Side-chain changes in a nanobody directed at an HTH araC/xylS-type domain-containing protein

The site on this HTH araC/xylS-type domain-containing protein posed a problem of mixed chemistry. Its helices and loops placed nonpolar side chains beside charged ones, so a binder had to cover the former without stranding the latter away from water or a polar partner. Every structure and effect described here came from structure prediction, and binding was never measured.

Target sequence: MTRDSEDVNRRLLRARDAMDRDYAAPLDVAALARVALMSSSHFSREFRRVFGETPYRYLQRRRVERAMFLLRTTRASVTDTCMAVGFTSLGTFSRTFTEVVGCSPSDYRTRTTGGPEPGPGTWPIRDPFGNHIRIGSLKG

Starting nanobody sequence: EVQLVESGGGVVQPGGSLRLSCVASRITVSTFDTAWYRQTPGNQRDWLATILSSGFKLYADSVKGRFTVSRDNAKNTVYLQMNSLRPEDTALYYCRDSTRGYWGQGTLVTVSS

Folding the sequences together gives this model.
């Protein structure tokens, strides 16, 4: 890997980190391209080359991962969850969720709500970017 | 070590108001989701409200319209404003880092005539 290649990859990672941080915001390819010091078309091509998917698909997948967490840990409606994670159409949310998870948002909630409650340390907790966080030492 | 410290609990008459605070240390409240829960003796903790890192707010049906969650990034604090309090709101109230699962120690709210 050349020095120039490493610099390009680092700039793309900065743009991806911005997407992870602001996953609920509308996708703004021009702004992300500016973070990566690239034109919009160049950014989209390089993002796909390096990460294996378009910025749009990456963002939609992150939103679904966040929605899974909210469906498990709150009693917010499926509609409220859809909006909270940045989808503007319940239809698009449901289809994308099903593609990623293998079942509808409603079915996912039913399956995870009806089961035994996992104890501390048995359920991985993920940040909005999918990174594992220690389940934390719950005192008491 | 991340710490969440709740405060602002107390005794209030029905119809009254209280504002609870959740002060975070070693973690920035704007970077994670903060949730409020409450617990009565012998029962599991009930989810009440969540403020996402984005600022989006979610409420349980039982408190919608009466409770408001908010965040002050300068003070690294999340608030729960509780209005029109009822005796059934009597509980130990907790804030939680919903991303990492860390809990505070709780603050007691008593609503009684």
């Amino acid at each position: 890997m050349t020095r120039d290649s490493e610099d390009v990859n680092r700039r793309l990672l900065r743009a991806r980190d911005a997407m992870d941080r602001d996953y609920a915001a509308p996708l703004d390819v021009a702004a992300l391209a500016r973070v990566a010091l690239m034109s919009s078309s160049h950014f989209s091509r390089e993002f796909r080359r390096v990460f294996g998917e378009t910025p749009y698909r990456y963002l939609q997948r992150r939103r679904v991962e966040r929605a899974m967490f909210l469906l498990r840990t709150t009693r917010a409606s499926v509609t409220d969850t859809c909006m909270a994670v940045g989808f503007t159409s319940l239809g698009t949310f449901s289809r994308t969720f099903t593609e990623v998870v293998g079942c509808s948002p409603s079915d996912y909630r039913t399956r995870t709500t009806g089961g035994p409650e996992p104890g501390p340390g048995t359920w991985p907790i993920r940040d909005p970017f999918g990174n594992h966080i220690r389940i934390g030492s719950l005192k008491g | 070590e991340v710490q969440l410290v709740e405060s602002g609990g107390g005794v209030v008459q029905p119809g009254g108001s209280l504002r609870l605070s959740c002060v975070a240390s070693r973690i920035t409240v704007s970077t994670f989701d903060t949730a409020w829960y409450r617990q009565t003796p012998g029962n599991q903790r009930d989810w009440l409200a969540t403020i996402l890192s984005s600022g989006f707010k979610l409420y349980a049906d039982s408190v919608k319209g009466r409770f408001t969650v908010s965040r002050d990034n300068a003070k690294n604090t999340v608030y729960l404003q509780m209005n029109s309090l009822r005796p059934e709101d009597t509980a130990l109230y907790y804030c939680r880092d919903s991303t990492r699962g860390y809990w505070g120690q709780g603050t007691l709210v008593t609503v009684s005539s």

Residues were numbered sequentially along each chain, not by an antibody scheme. In the starting model, the binder's CDR2 residues L52, F56 and L58 together covered target L70, D80, M83, A84 and A76, while framework W47 lay against target T74, R75 and A76. Binder D33 in CDR1 formed a salt bridge with target R66, and S98 in CDR3 rested on target F69. Each round mutated the best design so far, termed the baseline, and was judged against it.

In round 1, introducing K57->P into the binder increased its predicted affinity for the target. Neither lysine nor proline at this CDR2 position made a lasting contact with the target, although the pose shifted. Proline restricts the backbone and may have steadied the neighboring F56 and L58, but the contacts alone did not explain the gain. The mutation entered the baseline.

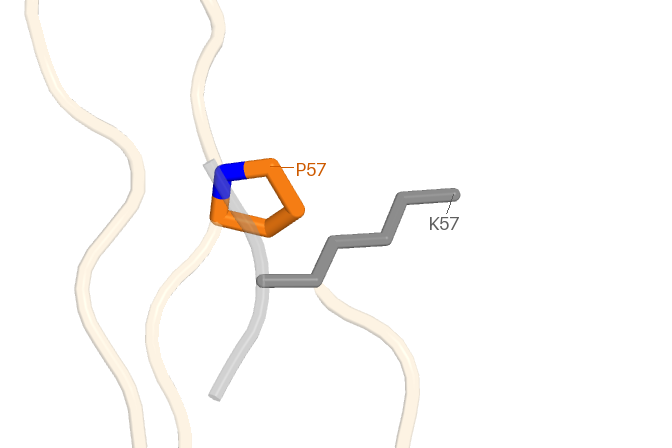
K57->P, with no target residue near enough to draw; close-ups show the old side chain in gray, the new one in orange and target residues in blue. The close-ups each come from a single predicted structure, whose polar contacts are dashed; a bond that most other predictions lack is treated as absent in the text.

In round 2, predicted engagement of the target by the L58->I variant waned sharply. The CDR2 leucine had lain against target L70, A76, D80 and A84, whereas the variant could not be placed reliably. Isoleucine is equally large and similarly nonpolar but branches closer to the backbone, suggesting that shape mattered here. L58 was retained.

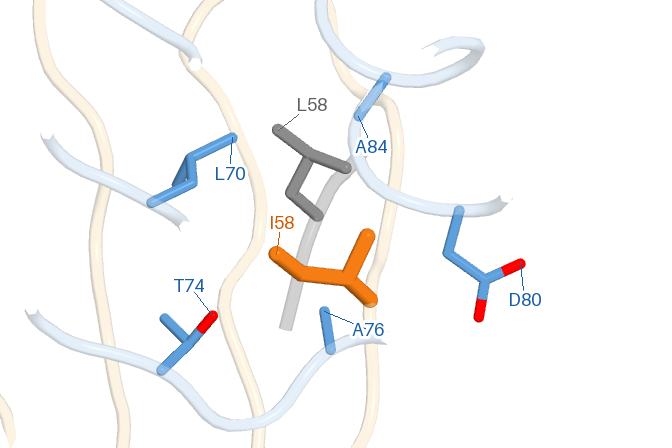
L58->I, shown with target L70, T74, A76, D80 and A84.

In round 3, F56->L appeared to compromise modelled binding severely. The phenylalanine in CDR2 had covered target M83 and A84, and with leucine no dependable complex emerged. A smaller, branched side chain probably could not replace the broad ring face that suits a methionine partner. The baseline stood.

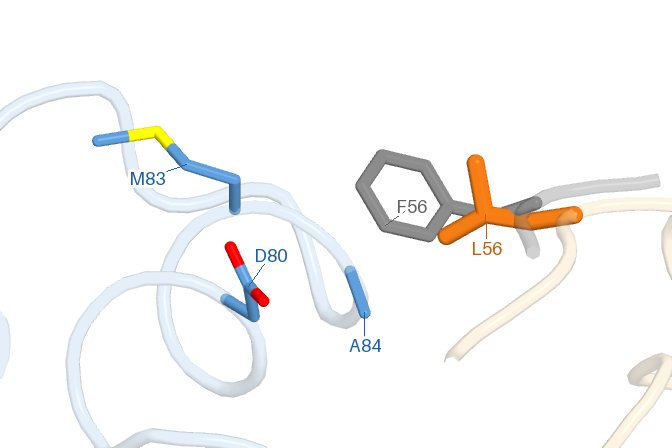
F56->L beside target D80, M83 and A84.

For the binder carrying R96->A and S98->W in round 4, the computed association was strongly disfavored relative to the baseline. In CDR3, R96 had lacked a stable target contact and S98 had only grazed target F69; the double mutant had no well-defined binding mode. Loss of the arginine, the bulk of the tryptophan or both could have been responsible. Neither mutation was kept.

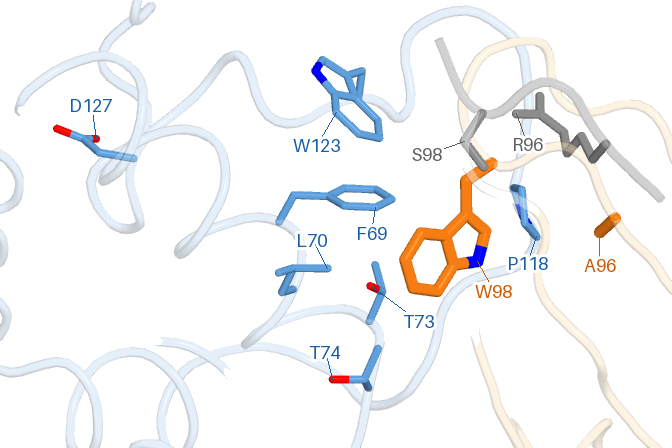
R96->A and S98->W, with target F69, L70, T73, T74, P118, W123 and D127.

Under R96->Q in round 5, predicted affinity went down. The pose moved, but neither side chain touched the target consistently, so no lost contact at this position accounted for the decline. The positive charge may have mattered indirectly, through CDR3 conformation or longer-range attraction. R96 stayed.

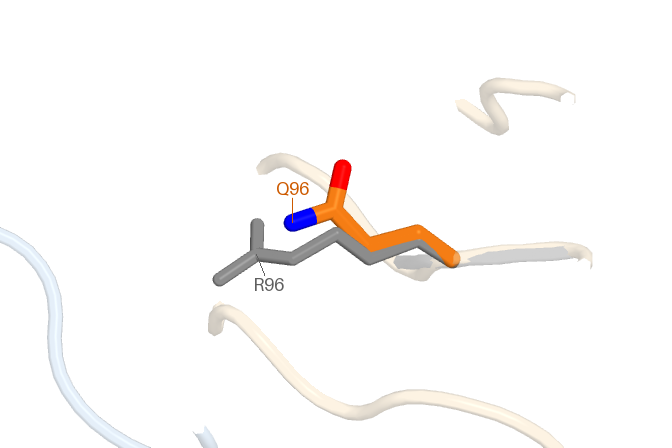
R96->Q, with the old binder overlaid on the new pose and no target residue near enough to draw.

In round 6, introducing A35->V greatly decreased the expected affinity. This CDR1 alanine had no persistent target partner, yet the valine variant could not be docked with confidence. The contacts offered no explanation, though the added methyl groups may have crowded nearby binder side chains. Alanine was retained.

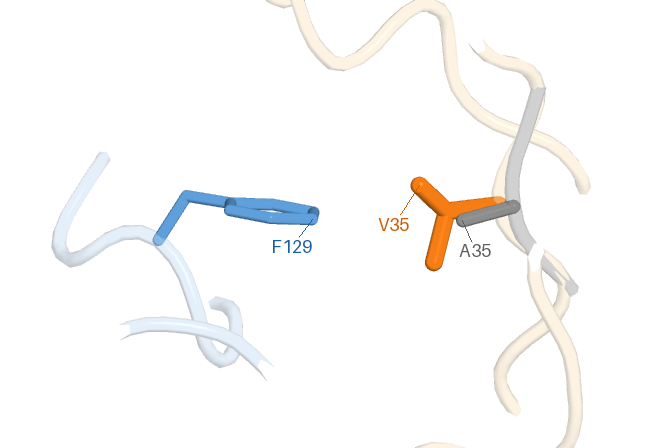
A35->V near target F129, with the variant overlaid on the earlier design's pose.

In round 7, modelled engagement by the L58->F variant fell steeply. Leucine's fit against target L70, A76, D80 and A84 gave way to an uncertain pose. Together with the isoleucine result, this suggested a space matched to leucine that accepted neither different branching nor a larger, rigid ring. The mutation was discarded.

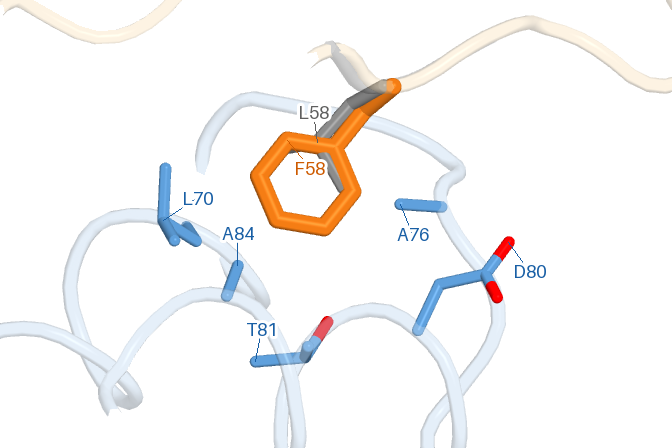
L58->F overlaid on the earlier design's pose, with target L70, A76, D80, T81 and A84.

In round 8, S54->T appeared to boost predicted binding. The CDR2 serine had made no sustained contact, whereas threonine settled against target Y23 as the pose adjusted. Threonine keeps the hydroxyl and adds a methyl group, which plausibly supplied nonpolar surface for the tyrosine ring. T54 joined P57 in the baseline.

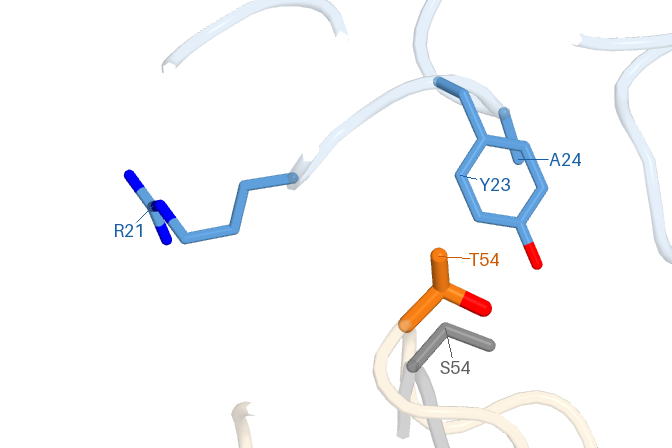
S54->T, shown with target R21, Y23 and A24.

For the binder carrying S98->L in round 9, the predicted association was about on par with the baseline. Serine by now rested on target F69. Leucine preserved that contact in a shifted pose and added a backbone hydrogen bond to target W123. Any benefit may have been offset by the rearrangement, and S98 was kept.

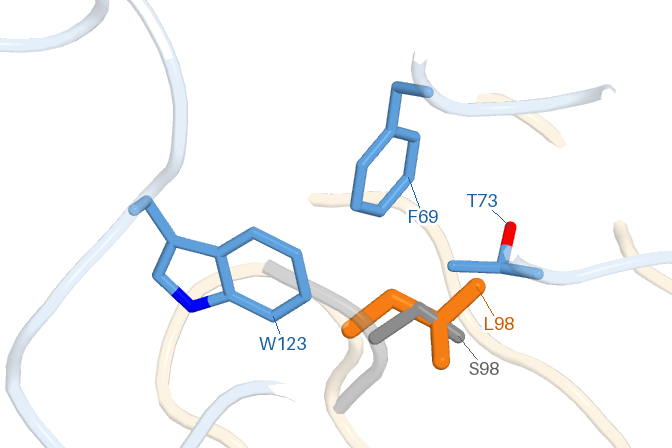
S98->L with target F69, T73 and W123, the old binder overlaid on the new pose.

Under F56->Y and T99->Q together in round 10, computed affinity went up. Tyrosine covered target M83 and A84 as phenylalanine had. In CDR3, the longer glutamine reached target F69, where threonine had lacked a regular partner. The pose also shifted, and binder framework W103 came to lie on target P120. This round alone could not apportion the gain, and both mutations were carried forward.

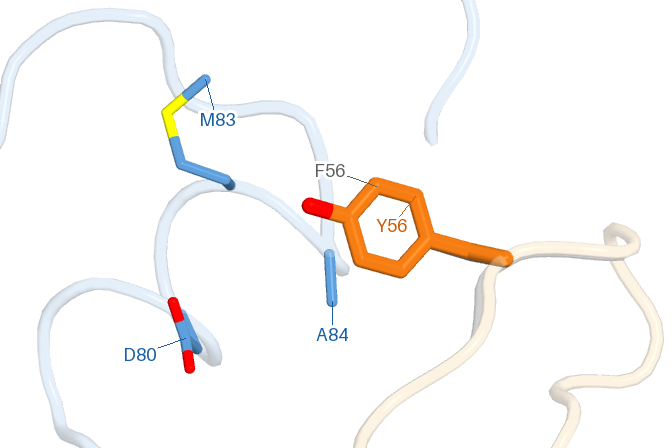
F56->Y with target D80, M83 and A84, the old binder overlaid on the new pose.

In round 11, introducing D33->E markedly decreased predicted affinity. In the baseline, this CDR1 aspartate no longer paired with target R66 and merely brushed target F69 and L70. The longer glutamate formed a salt bridge with R66, but the pose changed and binder W103 left target P120. The ion pair apparently did not repay the cost of accommodating a longer side chain. D33 remained.

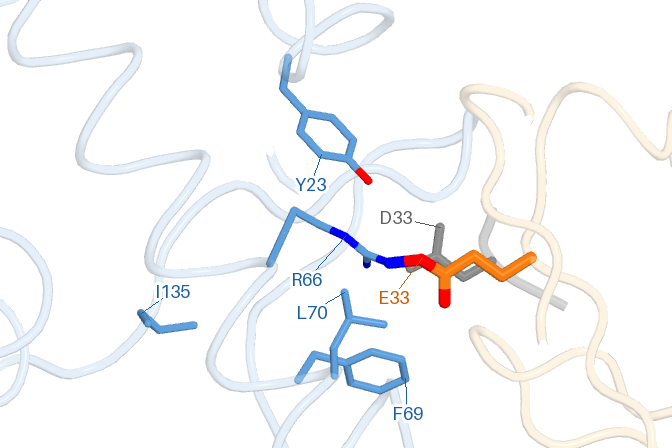
D33->E among target Y23, R66, F69, L70 and I135.

In round 12, computed engagement by the Y56->F variant persisted essentially unchanged. Either ring covered target M83 and A84, so the hydroxyl seemed dispensable. Because this reversion left Q99 in place, it pointed to T99->Q as the main source of the gain in round 10. The baseline kept Y56.

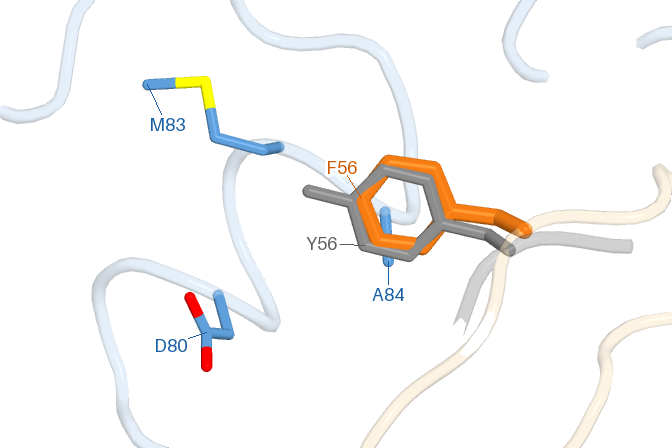
Y56->F beside target D80, M83 and A84.

In round 13, T50->N combined with L52->A appeared to impair modelled binding severely. Within CDR2, T50 had only skimmed target T74, while L52 had sat against target L70 and A84. The variant found no reliable orientation. Removing leucine's nonpolar bulk was a plausible cause, but its effect could not be separated from that of the asparagine. Both mutations were dropped.

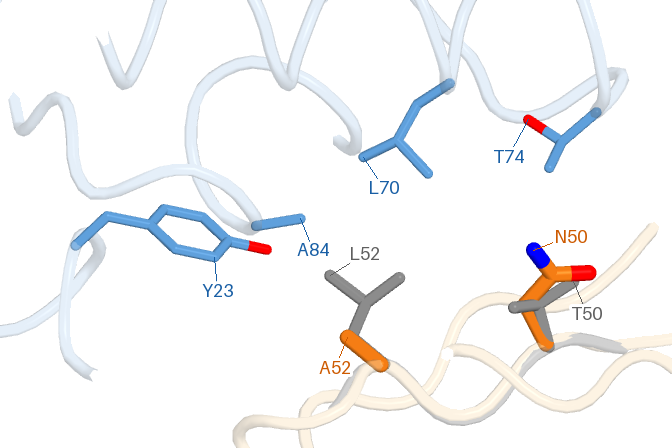
T50->N and L52->A overlaid on the earlier design's pose, with target Y23, L70, T74 and A84.

For the binder carrying Y56->E in round 14, the predicted association was heavily disfavored relative to the baseline. With the ring that had covered target M83 and A84 gone, no convincing complex was obtained. A carboxylate is costly to bury on nonpolar surface and may also have been repelled by nearby target D80. Y56 was retained.

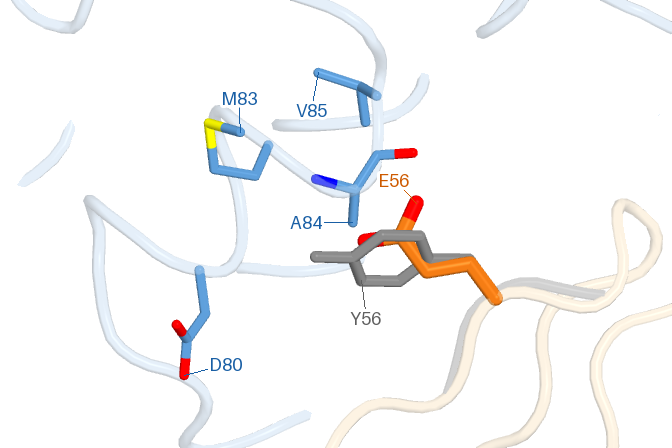
Y56->E overlaid on the earlier design's pose, with target D80, M83, A84 and V85.

Under S98->L, repeated on the newer baseline in round 15, expected affinity held roughly steady. Both serine and leucine lay against target F69, and binder R96 gained a salt bridge with target E117. As in round 9, a larger nonpolar side chain and an added polar interaction brought no clear predicted benefit. Serine again stayed.

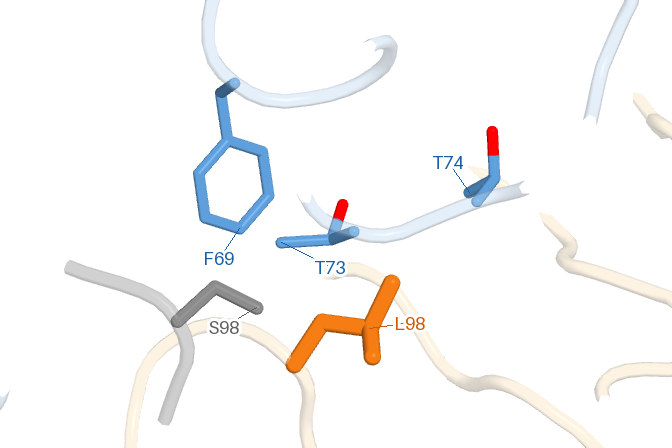
S98->L, shown with target F69, T73 and T74.

In round 16, introducing R96->K left predicted affinity about the same. By this stage the arginine leaned on target P118 and hydrogen-bonded to its backbone. Lysine made no lasting contact, the pose moved, and binder W103 parted from target P120, so these interactions seemed expendable. Tolerance of lysine but not glutamine was consistent with a role for positive charge, although the two were tested on different baselines. R96 was kept.

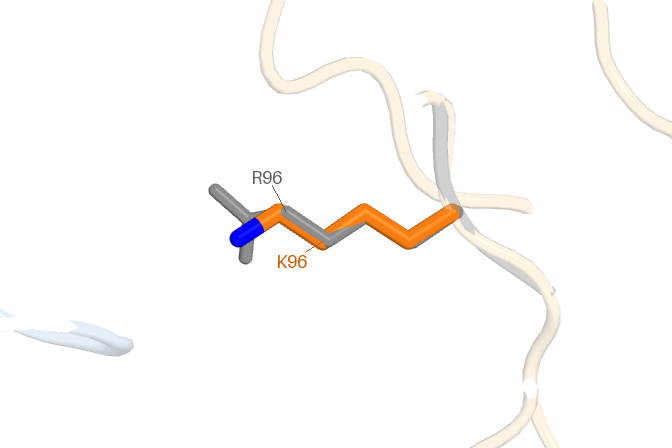
R96->K, with the old binder overlaid on the new pose and no target residue within drawing distance.

In round 17, modelled engagement by the Y56->L variant waned. Leucine still reached target A84 but lost M83, and the altered pose separated binder W103 from target P120. Since that separation had been tolerated in round 16, the missing ring contact with methionine was the likelier cause, in keeping with round 3. The baseline was unchanged.

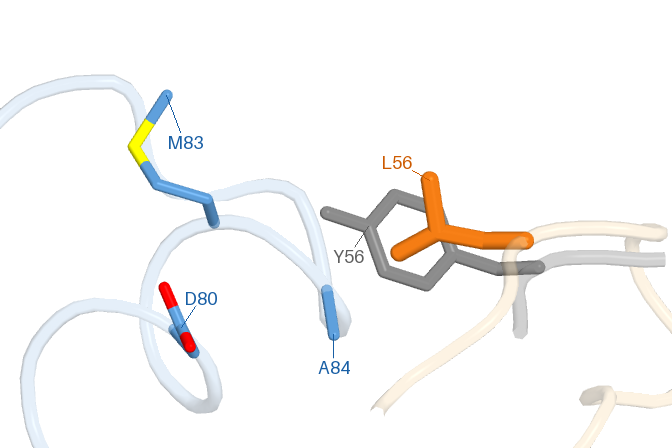
Y56->L beside target D80, M83 and A84.

In round 18, D33->Y appeared to compromise predicted binding profoundly. Aspartate had made only glancing contact with target F69 and L70, and the tyrosine variant could not be positioned reliably. Glutamate had preserved the charge and tyrosine removed it, but both were larger, suggesting limited room at this position. The mutation was not adopted.

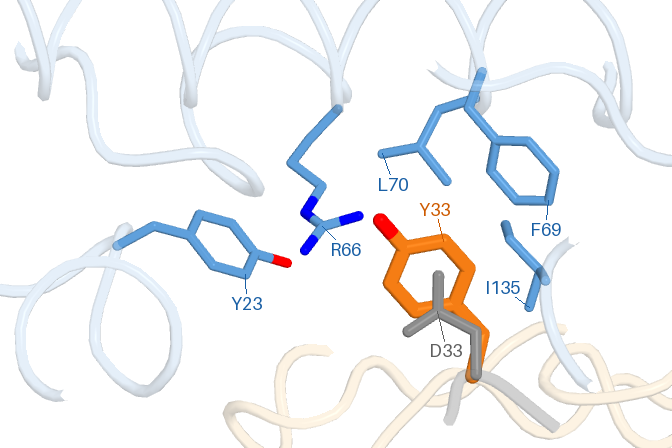
D33->Y among target Y23, R66, F69, L70 and I135.

The best design overall was that of round 10, carrying K57->P, S54->T, F56->Y and T99->Q. It was predicted to bind far better than the starting nanobody, and its interface was modelled with confidence.

Final nanobody sequence: EVQLVESGGGVVQPGGSLRLSCVASRITVSTFDTAWYRQTPGNQRDWLATILSTGYPLYADSVKGRFTVSRDNAKNTVYLQMNSLRPEDTALYYCRDSQRGYWGQGTLVTVSS

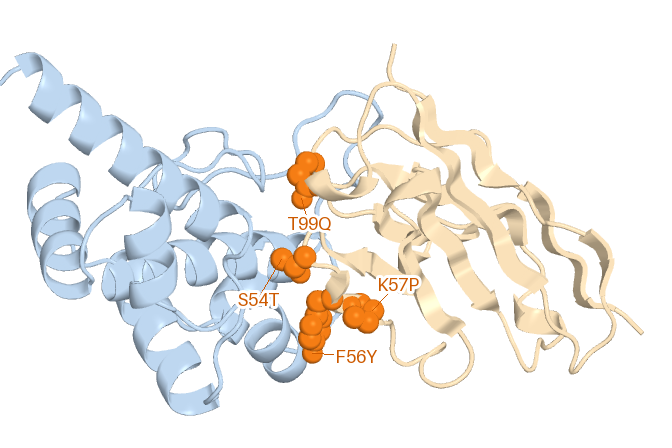
The whole final complex, with the target in pale blue, the binder in pale orange and side chains that differ from the start as orange spheres.

Taken together, the predictions favored a closely fitted, largely nonpolar CDR2 surface over target L70, A76, M83 and A84. On the binder, this meant leucine at 58, an aromatic ring of either phenylalanine or tyrosine at 56, and probably leucine at 52, which was changed only in a pair. They also favored proline at 57, threonine at 54 against target Y23, and glutamine at 99 against target F69. Position 98 accepted serine or leucine, and position 96 arginine or lysine. The framework completed the final interface, with W47 on target T74 to A76, Y37 hydrogen-bonded to target E117, K64 paired with target D80 and W103 on target P120, although none of these binder residues was varied.

The predictions disfavored larger side chains at binder positions 33 and 35, isoleucine or phenylalanine at 58, leucine or glutamate at 56, and glutamine at 96, as well as the pairs R96->A with S98->W and T50->N with L52->A. An extra salt bridge or hydrogen bond did not by itself signal improvement, and the models appeared more sensitive to whether each side chain had the size and shape to fit its place.